User: The target is an AraC/XylS-type helix-turn-helix domain protein from Lachnoclostridium sp. An131, and the design is a 73-residue minibinder.

Target: MLLFLTPLPLLLHEQDGMLRELFKMIYTEGKRKEANPYIIEYLLKLLLTSMIRQAELSSYSNRFVREVIPYIHEHFTEKITLDTLADLAHISVSYLSRRFKQYTGMTVVSYINHLRIEAAKQLLASTDSSASEIAWQVGFESPKYFHRIFKAETGESPSAFRRAYQAIR

Starting binder: NLEELQKELKKLEEKRSRQMSKAIDFIPEGQANGTVGSAAFIQELAGKIKKIVATRIKIDKVLDKIADIIANS

Here is the predicted structure of the unmutated complex.
Amino acid sequence: MLLFLTPLPLLLHEQDGMLRELFKMIYTEGKRKEANPYIIEYLLKLLLTSMIRQAELSSYSNRFVREVIPYIHEHFTEKITLDTLADLAHISVSYLSRRFKQYTGMTVVSYINHLRIEAAKQLLASTDSSASEIAWQVGFESPKYFHRIFKAETGESPSAFRRAYQAIR
Amino acid sequence: NLEELQKELKKLEEKRSRQMSKAIDFIPEGQANGTVGSAAFIQELAGKIKKIVATRIKIDKVLDKIADIIANS
Repeated sequence: MLLFLTPLPLLLHEQDGMLRELFKMIYTEGKRKEANPYIIEYLLKLLLTSMIRQAELSSYSNRFVREVIPYIHEHFTEKITLDTLADLAHISVSYLSRRFKQYTGMTVVSYINHLRIEAAKQLLASTDSSASEIAWQVGFESPKYFHRIFKAETGESPSAFRRAYQAIR
Repeated sequence: NLEELQKELKKLEEKRSRQMSKAIDFIPEGQANGTVGSAAFIQELAGKIKKIVATRIKIDKVLDKIADIIANS
């Protein structure tokens, strides 16, 4: 039966090797002349449990796309706590941190800092505000930390970035 | 009495076989329809498994009665 080889949802696909093998085992046992009904029952129960787990993980991933990521994009200039994000996704803080890095490739802090730096670039290019004023405006808790992150992400200080932008215009 | 229990056992085993076939065939249908992993699909599969388990419990009770007859004869 080639139909059970049809693509599963992305999250199920990452962990679907077990589901695919369970499908094969159930079908193979069901086709035996002397099929063992206890083996079939246990395999069906294992399949159901595995599907419930995958559906729960897929639901959490949907909440990342539908709620957590948009919340960060809407609120990154304000304080964002891991507790708030974990509540949105209905998961623990530790599970959020792990899943967020798996989904985005970044930690929550790094993701927020990246958005803040992109906003800071726009303000550096479009206003005369000081680097310290911009740091506060985009949500950094100190100008010293802002300078460190800005240089780490762009390769230059905020003032050097502004100067380079003005030279090109 | 023993014959009646053996008859009932055979009927229950045939019922379990039909229930298992329905559950096994339901899985490829969900793949073909793209519903595998949905709450509705999982709930339906759980219901099919529940029926299989209920029939197994009846089979176990009949087997216990048969074993008691043999042990006491």

What is the site like?

Advisor: The binder's two helices cover a largely hydrophobic helical surface, including target F23, I26, L44, L47, L48 and M51, with E41 and K45 forming a charged patch. All structures and outcomes here are computed predictions, unconfirmed by experiment.

User: What does the first trial, Q31L+I52W, do? Binder Q31 rests against target F23, and binder I52 grazes target E41 and L44.

Advisor: It is a large predicted loss, so the start remains the working design. The variant cannot be placed reliably, leaving no contacts to explain why.

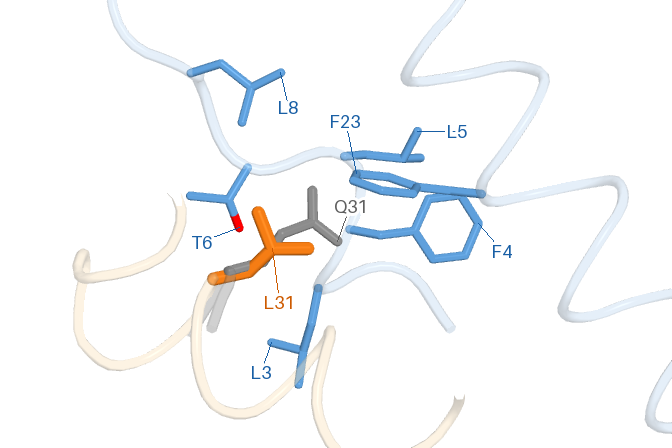
Q31L on the earlier pose near target L3–T6 and F23, with the old side chain gray, the new one orange and target residues blue. Only one of the repeated predictions is pictured each time, with dashes for its possible hydrogen bonds; the description keeps to bonds found in a majority of the models.

User: And Q31Y+F41I? Besides Q31 on target F23, this replaces binder F41, which lies against target M51.

Advisor: The pair is inferior by the score. Again the placement is uncertain, and neither edit can be blamed alone.

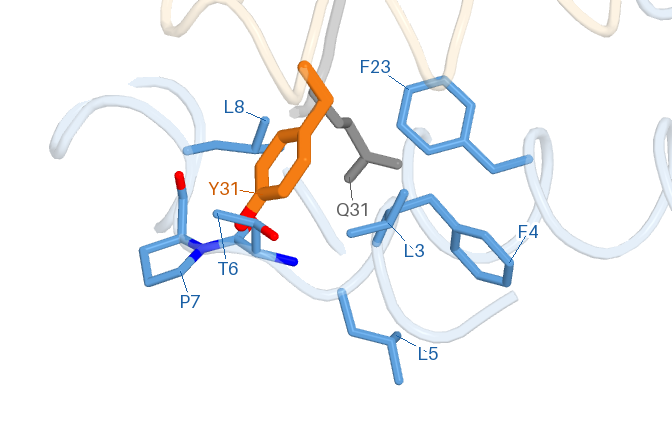
Q31Y on the earlier pose, with target L3–L8 and F23.

User: What about L45A+R56K? Binder L45 touches target L48, while R56 contacts target Y38 and forms a salt bridge with E41, close to the like-charged K45.

Advisor: This is predicted to impair binding, and no dependable pose emerges. Alanine offers less hydrophobic surface and lysine fewer hydrogen-bond donors; either could matter.

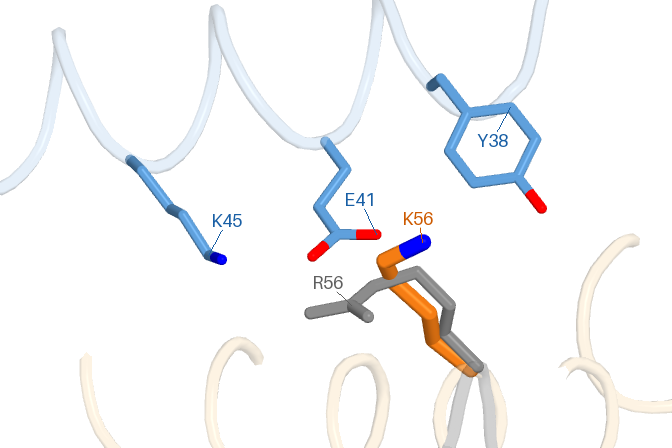
R56K on the earlier pose, with target Y38, E41 and K45.

User: How does S21A+P28G fare? Binder S21 has no lasting target contact, and P28 only brushes target L3.

Advisor: It is a predicted gain and becomes the working design. Neither new residue holds a steady contact, though binder V36 now reaches target F23. Removing a rigid proline may let helix 1 settle differently, and alanine favors helices, but the contacts establish neither explanation.

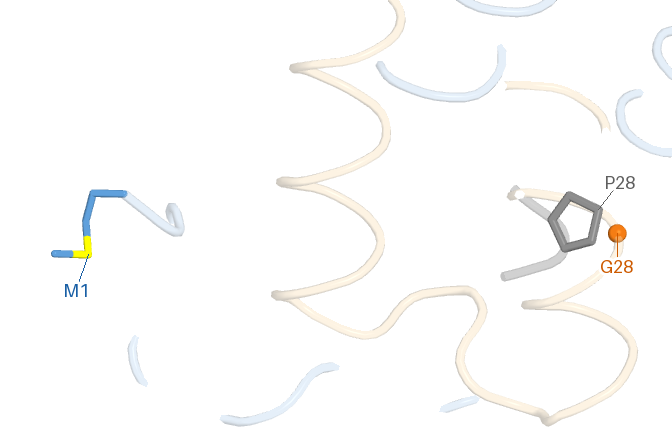
P28G, with target M1.

User: Next comes Q31F+I59V. Binder Q31 still touches target F23, and I59 makes no regular contact.

Advisor: This variant is superior by the score, so both edits are carried forward. F31 lies against target L19, R20 and F23, while V59 stays uninvolved. The pose shifts: binder V36 leaves target F23, but binder M20 gains target L2, and binder A21 and I24 gain target F4. The phenyl ring plausibly fills a nonpolar patch that includes the arginine's stem, though its effect is not isolated.

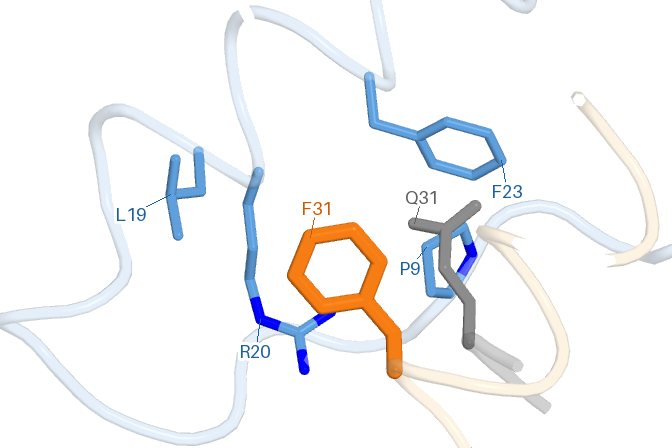
Q31F, with target P9, L19, R20 and F23.

User: What happens with F31E+D60T? Binder F31 has those three contacts, and D60 hydrogen-bonds to target Y38.

Advisor: Binding is predicted to be greatly impaired. E31 forms a salt bridge with target R20 and keeps F23, but loses L19, and T60 drops the hydrogen bond. The pose moves, giving up the recent contacts with target L2 and F4. Apparently one salt bridge cannot repay these losses.

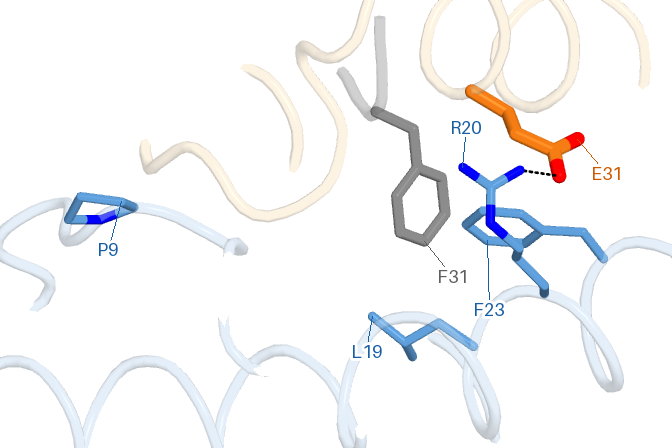
F31E, with target P9, L19, R20 and F23.

User: And G28N+I42F? Binder G28 skims target T6 and F23, and I42 sits against target M51 and I52.

Advisor: The result is far inferior by the score. No trustworthy pose is found, so crowding by the larger side chains is only a guess.

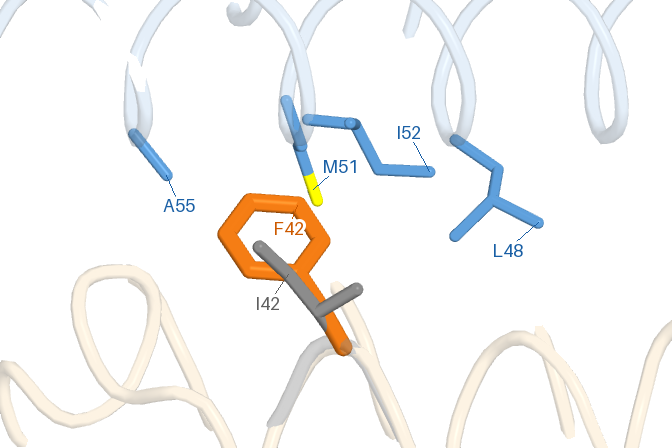
I42F on the earlier pose, with target L48, M51, I52 and A55.

User: What of G28T+F31A, replacing that glycine and the ring that meets target L19, R20 and F23?

Advisor: A large predicted loss follows. In a shifted pose, T28 leans on target L3 and A31 scarcely reaches it, while binder M20, A21 and I24 each lose a contact. Alanine probably leaves the ring's patch empty, though threonine may contribute.

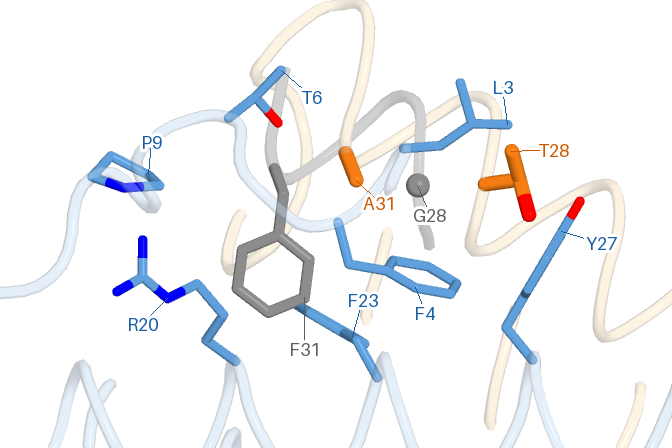
G28T+F31A, with target L3, F4, T6, R20 and F23.

User: How about I27V+F31Y? Binder I27 touches target F23 and L47, and F31 touches target L19, R20 and F23.

Advisor: These edits are predicted to impair binding sharply. V27 keeps both partners. Y31 contacts target F23 and R20, hydrogen-bonding to the latter, but misses L19, and contacts with target L2 and F4 are lost. An added hydroxyl or one less carbon may be enough to upset a close fit.

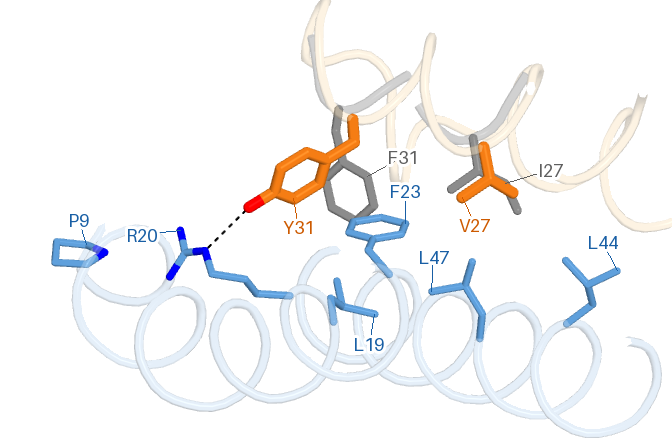
I27V+F31Y, with target L19, R20, F23, L44 and L47.

User: What does A23M+F31L give? Binder A23 currently has no steady partner, and F31 has its usual three.

Advisor: It is much inferior by the score. The binder adopts a different pose, with M23 on target L44 and L31 on target F23, K24 and Y27. Hydrophobicity alone seems insufficient at position 31, although the methionine could also drive the move.

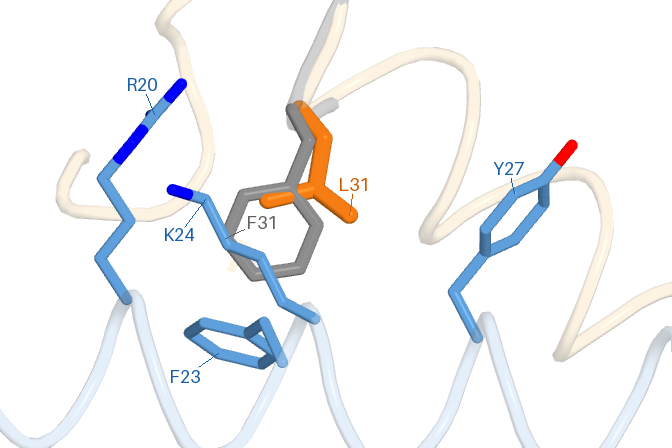
F31L, with the old binder laid onto the new pose beside target R20, F23, K24 and Y27.

User: And F31K+V53Q? Along with the ring on target L19, R20 and F23, this replaces binder V53, which touches target E41.

Advisor: The predicted loss is large. K31 retains only target F23, and Q53 hydrogen-bonds to target K45. The pose shifts, adding contacts with target Y27 and E41 but losing those with L2 and F4. Lysine likely suits the neighborhood of target R20 poorly, and like every replacement for F31 so far, it misses target L19.

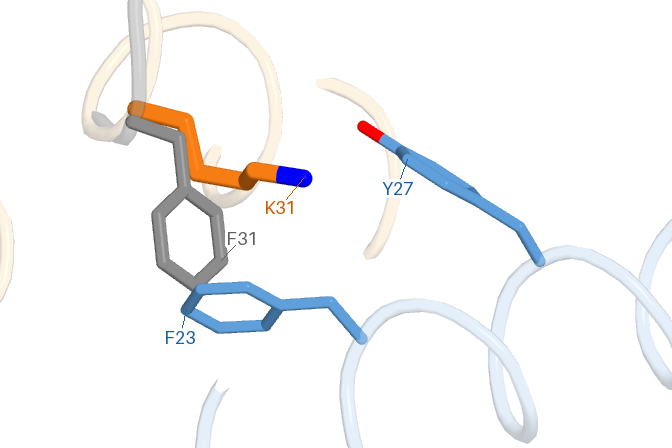
F31K, with the old binder laid onto the new pose beside target F23 and Y27.

User: What about A21E+I27L? Binder A21 rests on target F4, and I27 on target F23 and L47.

Advisor: The pair is predicted to impair binding. L27 keeps the same partners, but E21 has none. Binder A23 gains target L44, while binder M20 loses target L2 and binder I24 loses target F4 and F23. A charge probably sits badly against F4, and leucine's different branching may disturb its neighbors.

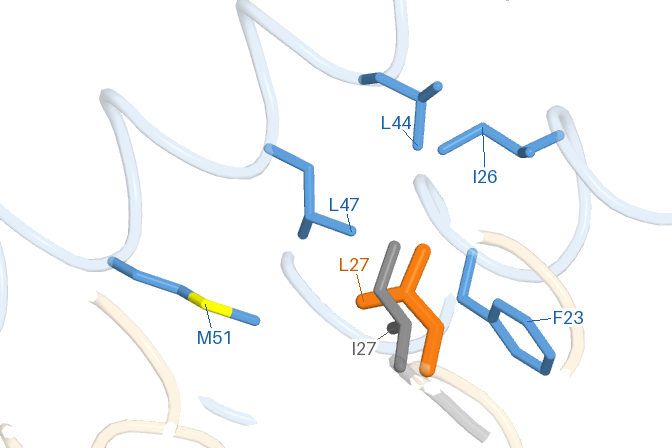
I27L, with target F23, I26, L44, L47 and M51.

User: How does D25E+I27F do? Binder D25 touches target F4 and hydrogen-bonds to the backbone of L5 and T6; I27 again meets target F23 and L47.

Advisor: It is a large predicted loss. E25 loses its hold on that loop, perhaps because its carboxylate extends too far. F27 adds target M51, but binder A21, F31 and V36 lose target F4, F23 and M51 respectively. The bulkier ring may be displacing neighbors.

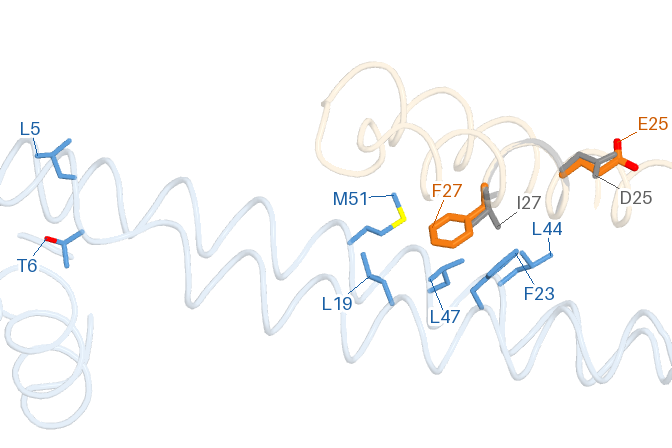
D25E+I27F, with target L5, T6, F23, L47 and M51.

User: And M20L+V53T? Binder M20 contacts target L2, P37, I40 and E41, and V53 contacts target E41.

Advisor: This is predicted to improve binding and becomes the working design. L20 keeps the three nonpolar partners and releases E41, while T53 hydrogen-bonds to target E41 and K45. Binder A23 gains target L44, and binder I52 and R56 settle against E41. Threonine offers a hydroxyl at about valine's size, which seems to suit the charged patch, but the two edits' shares cannot be separated.

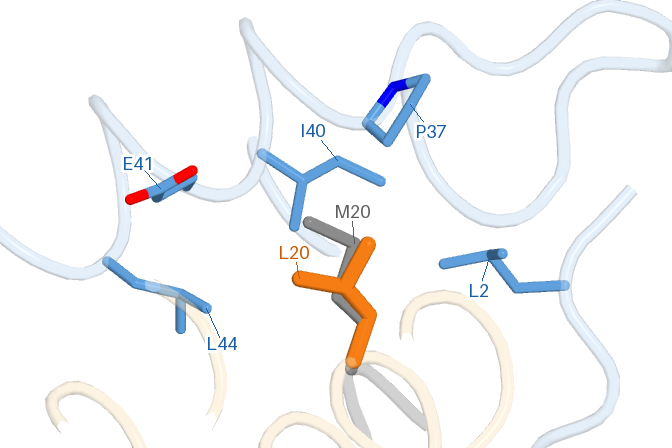
M20L, with target L2, P37, I40, E41 and L44.

User: What follows from I27N+R56Y? Binder I27 lies on target F23 and L47, and R56 contacts target Y38 and salt-bridges E41.

Advisor: The variant is far inferior by the score and has no reliable pose. Putting an amide on a hydrophobic surface and removing a salt bridge are both plausible costs.

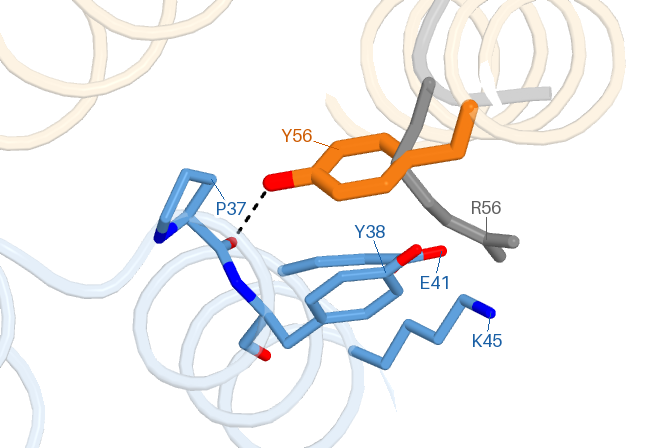
R56Y on the earlier pose, with target P37, Y38, E41 and K45.

User: And G28L+I42Y? Binder G28 lightly touches target T6 and F23, and I42 contacts target M51 and I52.

Advisor: Binding is predicted to be strongly impaired. L28 reaches target F4, and Y42 touches target M51 and A55, hydrogen-bonding to the M51 backbone. Yet binder A23, F31 and L45 lose target L44, L19 and M51 respectively. The extra bulk may pry apart existing contacts.

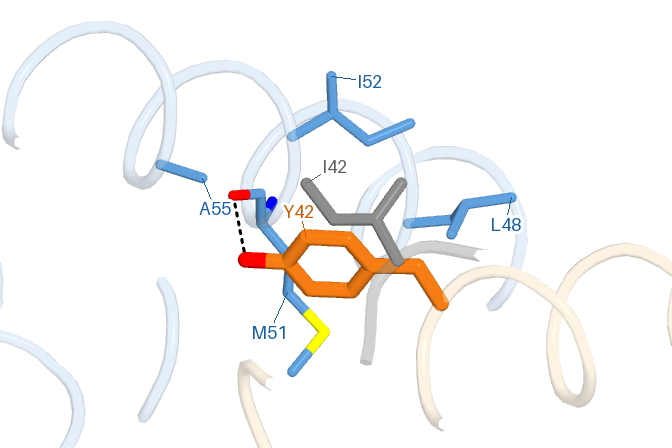
G28L+I42Y, with target L48, M51, I52 and A55.

User: Which design is best overall?

Advisor: The working design, carrying M20L+S21A+P28G+Q31F+V53T+I59V, is a large predicted gain over the start, with a confidently modelled interface.

Final binder: NLEELQKELKKLEEKRSRQLAKAIDFIGEGFANGTVGSAAFIQELAGKIKKITATRIKVDKVLDKIADIIANS

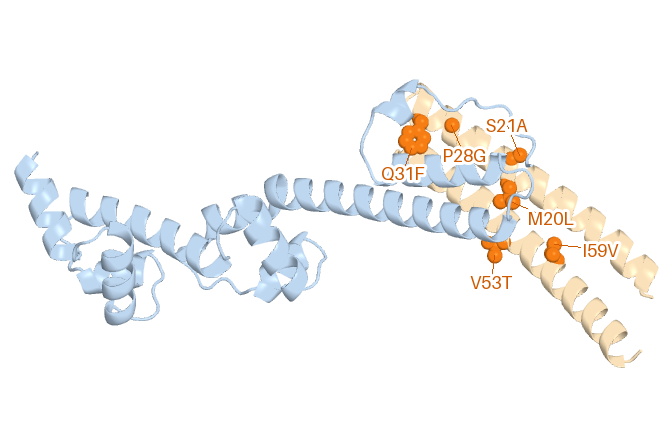
The final complex, with the target pale blue, the binder pale orange and side chains that differ from the start as orange spheres.

User: What does this target want from a binder?

Advisor: The predictions favor a closely fitted hydrophobic face, though paired edits leave each position's role an inference. On helix 1, that means F31 against target L19, R20 and F23, I27 against target F23 and L47, and L20, A21 and I24 engaging target L2 and F4. On helix 2, F41, I42, L45 and I49 cover the stretch from target L44 to I52.

Polar groups are favored at specific spots: binder D25 for the target's loop backbone, T53 for target E41 and K45, R56 for target E41, and D60 for target Y38.

The predictions argue against replacing binder F31 or I27, enlarging G28, putting a ring at 42 or charging 21. Even a new hydrogen bond or salt bridge can accompany a predicted loss when surrounding contacts give way.